Researcher: The target is acylphosphatase from Teratosphaeriaceae: MSKRITYKVEGDVQGVNYRSFAVQKANGLNITGWAKNESDGTVGGEAQGDASSIDKFVEHLRMGPSAAKVSKVDHSDIETKNSDNGFER

The starting nanobody, numbered sequentially along its chain, is: DVQLQESGGGLVQAGGSLRLSCAASGSISSNAFMGWWRQAPGKEREFVARIYGDRSTTLADSVKGRFTISIDSAENTLALQMNRLKPEDTAVYYCFAYDDDVYWGQGTQVTVSS

Structure prediction before any mutation:
């Protein structure tokens, strides 16, 4: 069953290719959504796919690309959407 | 596949020390990194420390100066030396390895009494 989340990645996560990392992992897991740098220094977004793929995606978000220093990942379920254009950054 | 087994948790008084170990089995590439996350009751899992293939390290600000992460090549184990422990360090500590996928240990409980 499809599941959609909103997520927030805390840490030293901007300027480290985090959004490109998120796109790469989402594409490999057939996940749609988006990732965006936030003004508070976090990376936020939405992700939709099957439940097991979303769980794996959250695990990748906790790790991040090698230059990132991820300290915390928060996420919550939200209503699914039918109109995503893949996974955008 | 990588399998991880933690040990060394327990009960310790504030100000004390513990050393956690994580034995890794299976193949781990030179580009992989390993480390520790922890989870206190009612909280999200939070980063503690990681060590990269080149042996450089990153520690969370809350543990910097008190914790040290290392790899014991003779034992092929990851270690976390925890000094000057505080009650807020109480958590389940999870070893991880990231080698294309994330692998987690089962967790080991650390309890710091005041």
């Amino acid at each position: 069953m499809s599941k959609r989340i909103t997520y927030k990645v805390e840490g030293d996560v901007q300027g480290v290719n985090y959004r490109s990392f998120a796109v790469q992992k989402a594409n490999g897991l057939n996940i749609t959504g988006w990732a965006k740098n936030e003004s508070d220094g976090t990376v936020g977004g939405e992700a939709q796919g099957d439940a097991s793929s979303i769980d794996k995606f959250v695990e990748h978000l906790r790790m991040g690309p090698s230059a990132a220093k991820v300290s915390k990942v928060d996420h919550s379920d939200i209503e699914t959407k039918n109109s995503d254009n893949g996974f955008e950054r | 596949d990588v399998q991880l087994q933690e040990s060394g948790g327990g009960l310790v008084q504030a100000g004390g020390s513990l050393r956690l170990s994580c034995a890794a089995s299976g193949s781990i590439s030179s580009n992989a990194f390993m480390g520790w996350w922890r989870q206190a009751p009612g909280k999200e899992r939070e980063f503690v420390a990681r060590i990269y293939g080149d042996r450089s390290t990153t520690l969370a600000d809350s543990v910097k100066g008190r914790f040290t992460i290392s790899i014991d090549s003779a034992e092929n184990t990851l270690a976390l030396q925890m000094n000057r422990l505080k009650p807020e360090d109480t958590a389940v500590y999870y070893c991880f390895a990231y080698d294309d996928d994330v692998y987690w240990g089962q967790g080991t409980q650390v309890t710091v009494s005041s």

Modeller: All structures and binding effects here are computed, not measured.

Researcher: The first step mutates the binder's Phe33 to Tyr, Arg50 to Phe and Thr58 to Trp. On the target, Phe33 rests against Met63, Arg50 hydrogen-bonds to the Met63 and Val70 backbone, and Thr58 touches Lys69. True or false: predicted binding weakens.

Modeller: True, and greatly. No reliable pose emerges. Phenylalanine cannot make arginine's hydrogen bonds, a plausible cause, though any of the three could contribute.

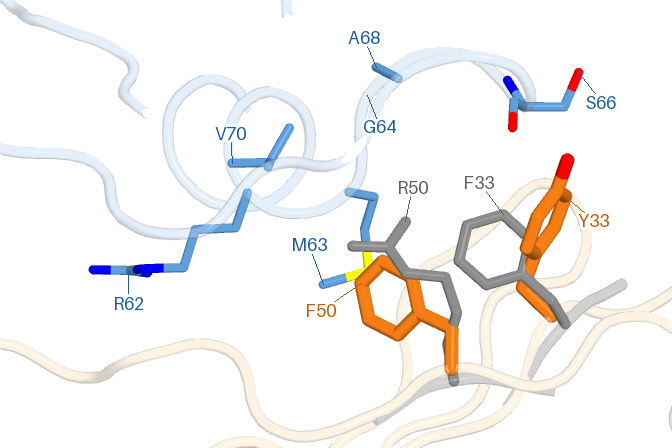
Arg50 to Phe and Phe33 to Tyr, overlaid on the earlier pose near target Met63 and Val70, with old side chains gray, new ones orange and target residues blue. These views use one predicted model apiece and draw its polar contacts as dashes; a bond that most other predictions lack is treated as absent in the text.

Researcher: Binder Leu59, in CDR2, has no lasting target contact. Does Leu59 to Phe strengthen or weaken the modelled complex?

Modeller: Neither. Phenylalanine makes no lasting contact either, so the starting design remains the current lead.

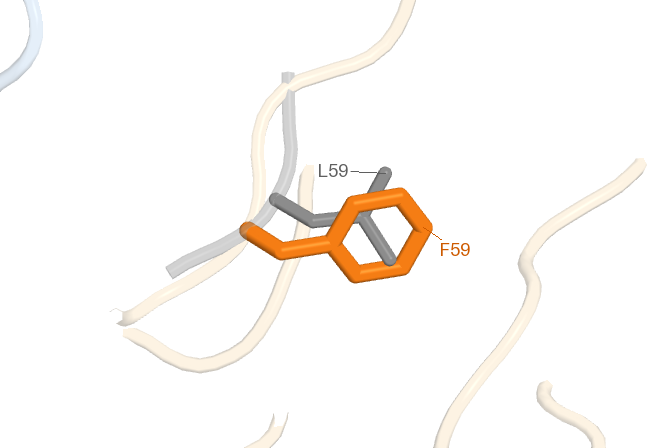
Leu59 to Phe, with no target residue close enough to draw.

Researcher: Tyr52 in CDR2 grazes the target's Ser66 and Ala68. Is Tyr52 to Gly a predicted improvement or regression?

Modeller: An improvement, and it becomes the current lead. Gly52 has no stable contact and Phe33 leaves target Met63, but Arg50 gains hydrogen bonds to the Ser66 and Ala68 backbone. Removing the ring probably lets the arginine reach that loop.

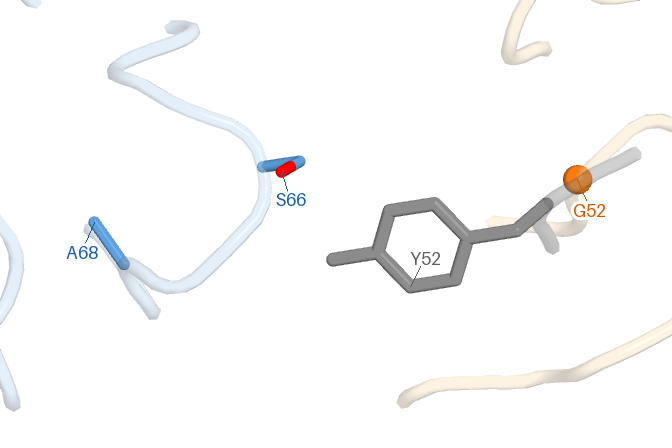
Tyr52 to Gly beside target Ser66 and Ala68.

Researcher: In CDR3, take Tyr98 to Phe and Asp101 to Asn. Tyr98 hydrogen-bonds to target His60 and lies against it and Met63; Asp101 has no regular partner. True or false: expected binding drops.

Modeller: True, sharply, and the placement becomes uncertain. Losing the tyrosine hydroxyl may cost the His60 bond, although Asp101 could matter for loop shape.

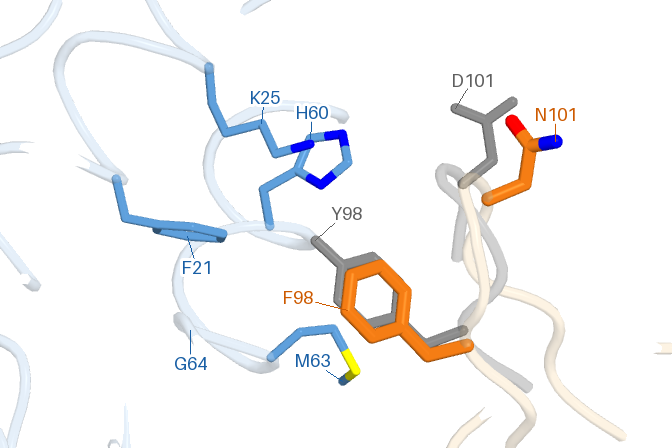
Tyr98 to Phe and Asp101 to Asn, with target His60 and Met63.

Researcher: Do Leu59 to Val, Tyr98 to Gln and Val102 to Ile strengthen or weaken the computed complex? Leu59 is unengaged, Tyr98 holds target His60 and Met63, and Val102 sits against target Glu59 and Met63.

Modeller: They weaken it severely, leaving no trustworthy pose. Glutamine can hydrogen-bond but lacks a ring to cover the helix, and isoleucine may crowd it. Their effects cannot be separated.

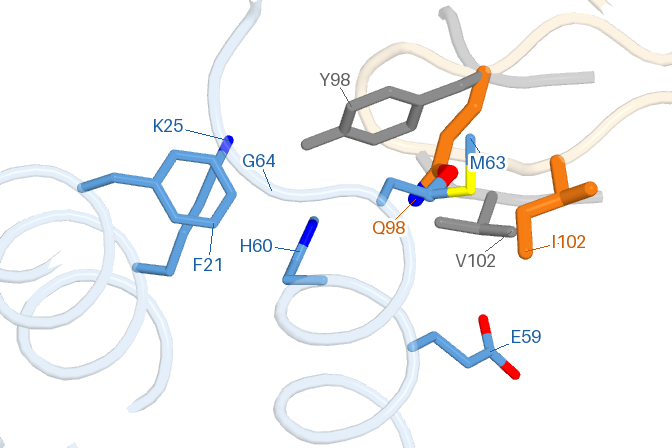
Tyr98 to Gln and Val102 to Ile near target Glu59, His60 and Met63.

Researcher: Asn31 in CDR1 makes no persistent target contact. Is Asn31 to Asp a predicted gain or loss?

Modeller: Neither; it performs on par and is not kept. The new charge finds no partner on the target.

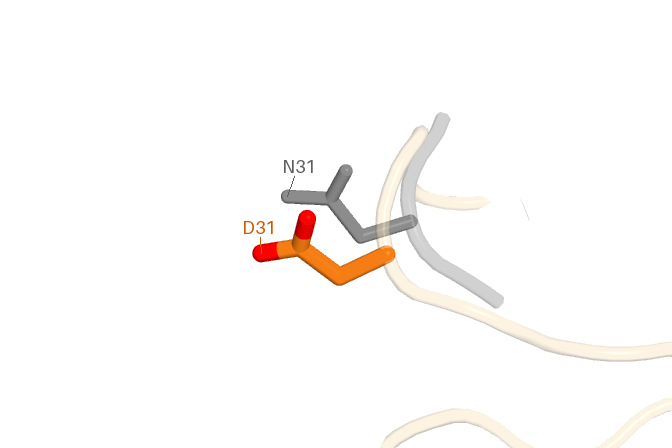
Asn31 to Asp, with no target residue near enough to show.

Researcher: Phe96 in CDR3 presses against target Met63. True or false: Phe96 to Glu lowers predicted affinity.

Modeller: True, by a wide margin, with no credible pose. This mutation comes alone, so the loss belongs to it. A carboxylate is costly to bury and probably a poor partner for nonpolar methionine.

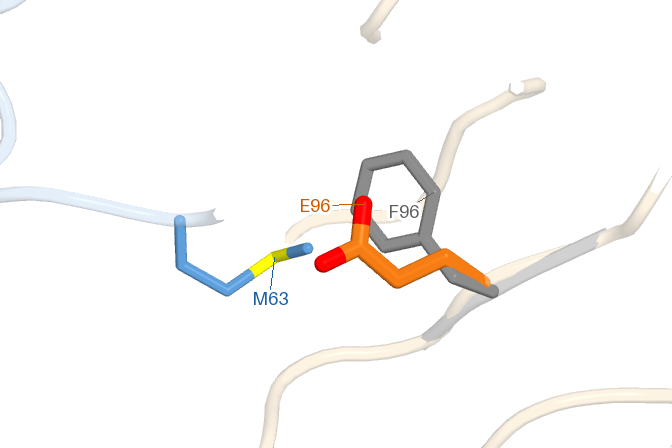
Phe96 to Glu, overlaid on the earlier pose beside target Met63.

Researcher: Now Leu59 to Val, Phe96 to Leu and Val102 to Glu. Leu59 has no partner, the other two touch target Met63, and Val102 also meets target Glu59. Is the modelled complex stronger or weaker?

Modeller: Much weaker, without a dependable arrangement. Leucine offers Met63 less surface, and Glu102 could repel the target's Glu59.

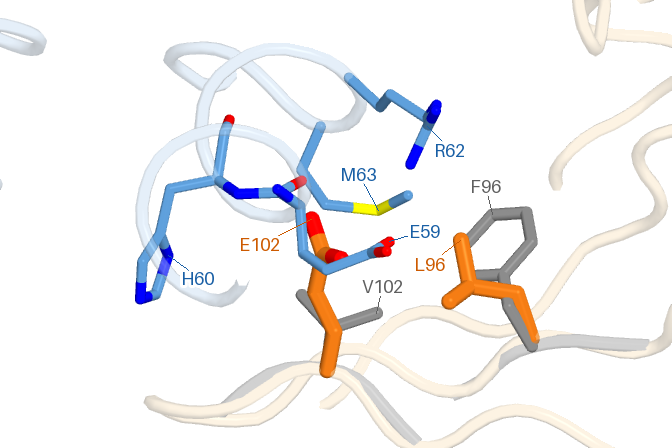
Val102 to Glu and Phe96 to Leu, overlaid on the earlier pose near target Glu59 and Met63.

Researcher: Phe33 in CDR1 now lacks a steady contact, while Thr58 in CDR2 touches target Lys69. Are Phe33 to Arg and Thr58 to Asn a predicted improvement or regression?

Modeller: An improvement, and both enter the current lead. Arg33 hydrogen-bonds to the target's Met63 and Gly64 backbone, Asn58 still touches Lys69, and Arg50 loses its Ser66 bond. Arginine suits the exposed carbonyls at a helix end, so it is the likelier contributor, though it is not tested alone.

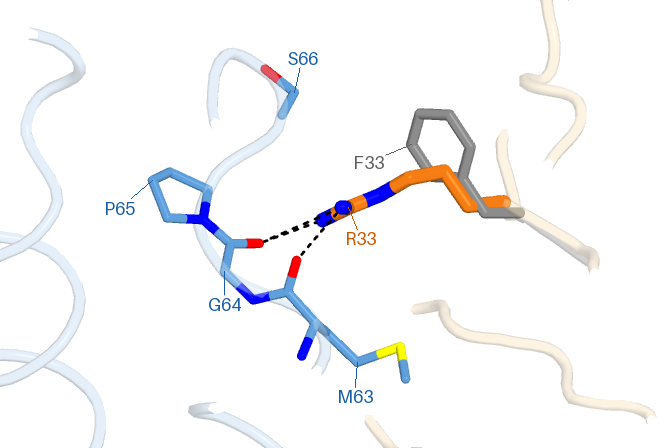
Phe33 to Arg beside target Met63, Gly64, Pro65 and Ser66.

Researcher: Binder Asn31 and Leu59 still lack stable contacts. True or false: combining Asn31 to Asp with Leu59 to Phe weakens predicted binding.

Modeller: False; it barely shifts, and the current lead stands. Neither engages the target. Binder Trp104 loses its hydrogen bond to target Glu59, at no evident cost.

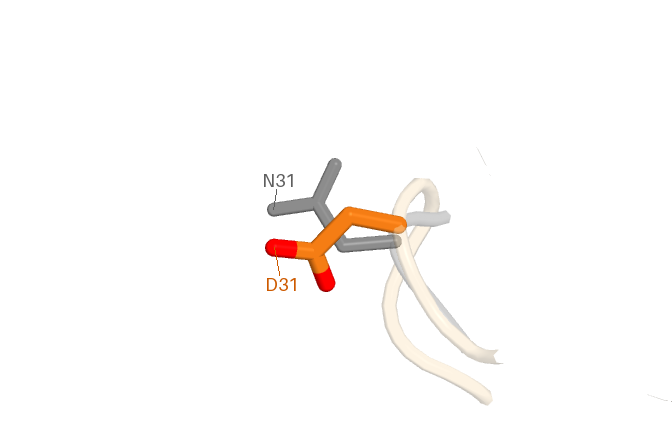
Asn31 to Asp, with no target residue within drawing range.

Researcher: Consider Arg33 to Asn, Asp100 to Asn and Val102 to His. On the target, Arg33 bonds to Met63 and Gly64, Asp100 brushes Lys25 and His60, and Val102 meets Glu59 and Met63. Does the computed complex strengthen or weaken?

Modeller: It weakens greatly, and no pose is convincing. Asn33 may be too short to reach the backbone, and histidine may fit poorly in valine's nonpolar spot.

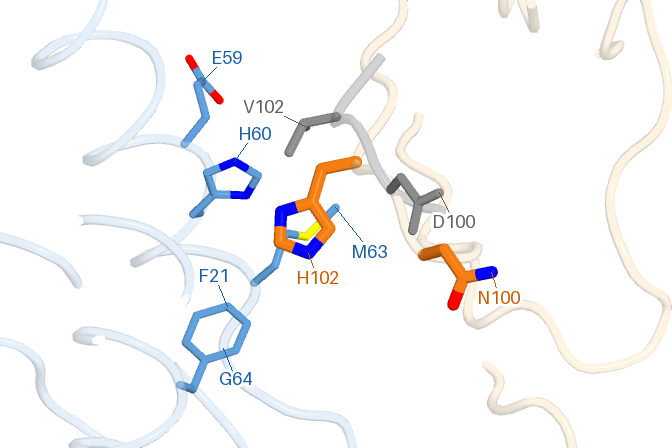
Val102 to His and Asp100 to Asn near target Glu59, His60 and Met63.

Researcher: In CDR2, take Arg55 to Gly, Asn58 to Thr and Leu59 to Phe. Only Asn58 steadily touches the target, at Lys69. Is that a predicted advance or setback?

Modeller: An advance, and all three join the current lead. Thr58 rests on target Lys69, Phe59's backbone hydrogen-bonds to it, and binder Asp61 gains a salt bridge with it, although binder Lys64 brings a like charge nearby. Arg50 regains its bond to target Ser66. Phe59 made no clear difference earlier, so the combination may resettle the loop, but no single mutation can be credited.

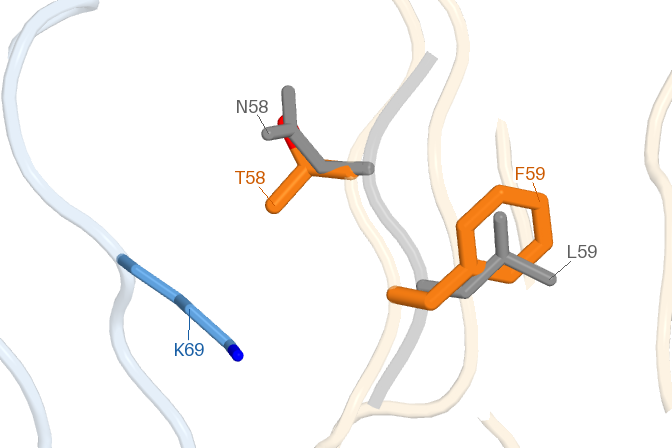
Asn58 to Thr and Leu59 to Phe beside target Lys69.

Researcher: Next come Arg33 to Leu, Phe96 to Tyr and Val102 to Met. All three old residues contact target Met63, with Arg33 also bonding to Gly64 and Val102 touching Glu59. True or false: expected binding falls.

Modeller: True, steeply, with no reliable placement. Leucine cannot replace arginine's hydrogen bonds, and the two larger side chains may crowd Met63.

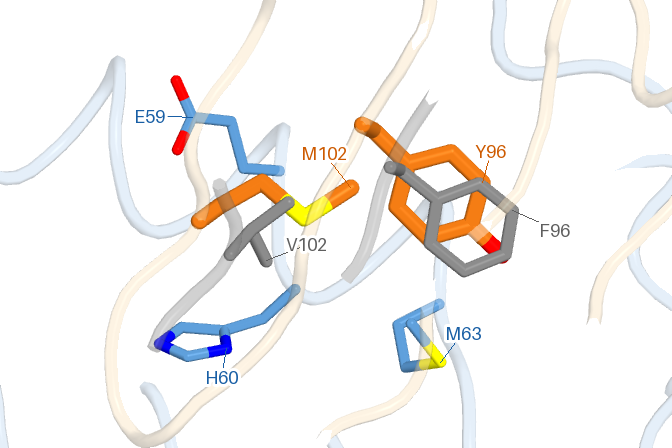
Val102 to Met and Phe96 to Tyr near target Glu59, His60 and Met63.

Researcher: Do Arg33 to Ser, Phe96 to Ile and Tyr98 to Arg strengthen or weaken the modelled complex? The old residues surround target Met63, with Arg33 also bonding to Gly64 and Tyr98 to His60.

Modeller: They weaken it drastically, and the pose is unresolved. Removing two rings and shortening residue 33 probably strips away much of the grip on that helix.

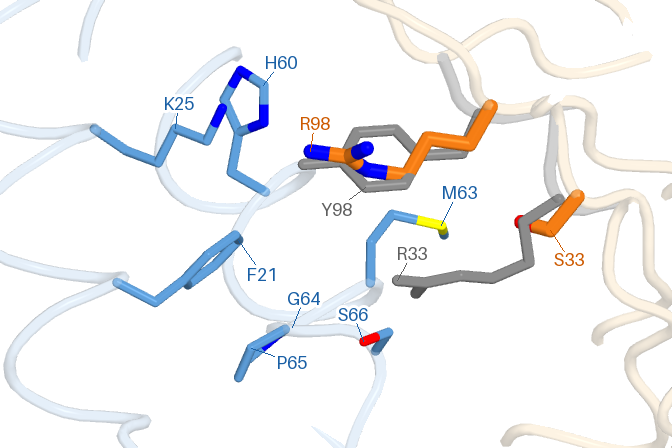
Tyr98 to Arg and Arg33 to Ser, overlaid on the earlier pose near target His60, Met63 and Gly64.

Researcher: Arg33 bonds to the target's Met63 and Gly64 backbone, and Phe59's backbone to target Lys69. Are Arg33 to Trp and Phe59 to Met a predicted improvement or regression?

Modeller: A regression, though a pose survives. Met59 keeps the backbone bond, while Trp33 leans on target Ser66 without arginine's hydrogen bonds. That exchange is the likelier cause.

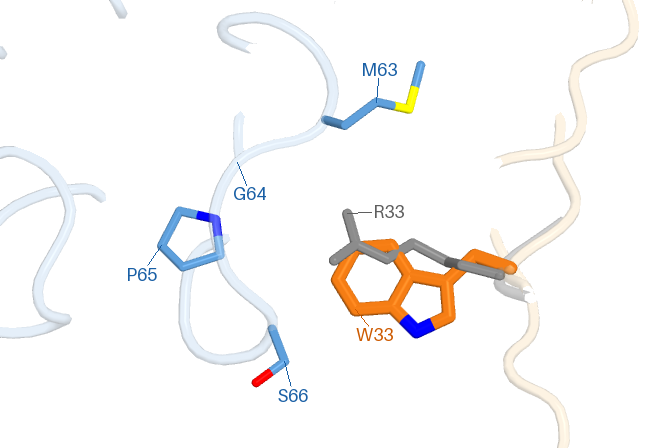
Arg33 to Trp beside target Met63, Gly64 and Ser66.

Researcher: Take Arg33 to Lys, Thr58 to Met and Phe96 to Met. On the target, Arg33 bonds to Met63 and Gly64, Thr58 touches Lys69, and Phe96 touches Met63. True or false: predicted affinity declines.

Modeller: True, heavily, with no settled pose. Lysine keeps the charge but lacks arginine's forked hydrogen-bonding head, and Met96 lacks the ring. Either could matter, as could Met58.

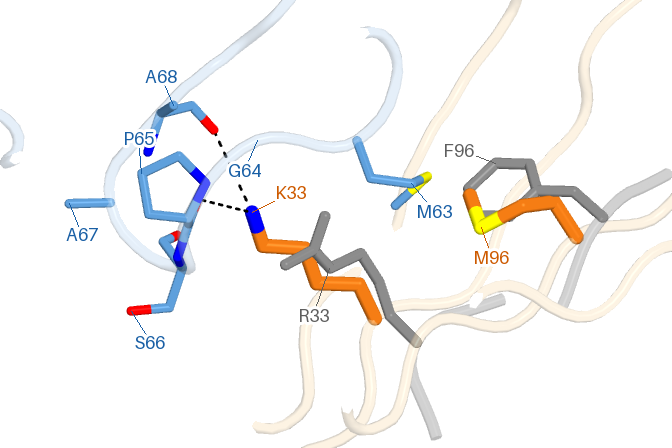
Arg33 to Lys and Phe96 to Met near target Met63 and Gly64.

Researcher: Which design is best overall?

Modeller: The one carrying Phe33 to Arg, Tyr52 to Gly, Arg55 to Gly and Leu59 to Phe. It is predicted to bind far better than the start, with moderate confidence in its interface: DVQLQESGGGLVQAGGSLRLSCAASGSISSNARMGWWRQAPGKEREFVARIGGDGSTTFADSVKGRFTISIDSAENTLALQMNRLKPEDTAVYYCFAYDDDVYWGQGTQVTVSS

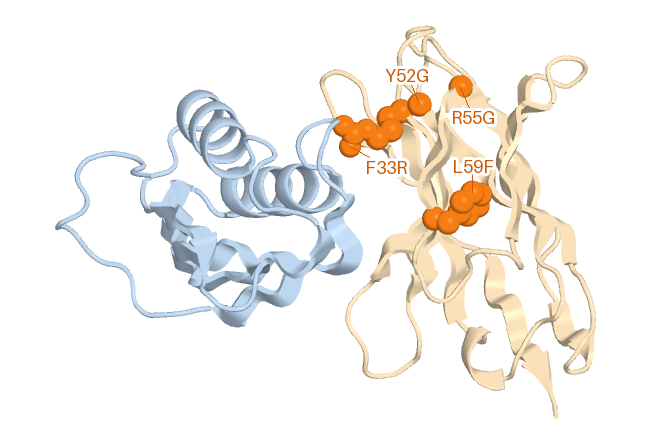
The final complex, with the target pale blue, the binder pale orange and side chains that differ from the start as orange spheres.

Researcher: What does this target want from a binder?

Modeller: The predictions favor nonpolar cover for target Met63, supplied by binder Trp37, Phe96, Tyr98, Val102 and Trp104, with Tyr98 and Trp104 also hydrogen-bonding to target His60 and Glu59. They favor arginines at binder positions 33 and 50 to reach the target backbone at Met63, Gly64, Ser66 and Ala68, with glycine at 52 apparently making room. Along the target's strand, binder Phe47 pairs backbones with Ser71, while Thr58, Phe59 and Asp61 hold Lys69.

They argue against an acid at binder position 96, a tyrosine at 52, or replacing Arg33. Every variant altering Phe96, Tyr98 or Val102 is predicted to bind far worse, so those are best preserved, although only Phe96 is mutated alone.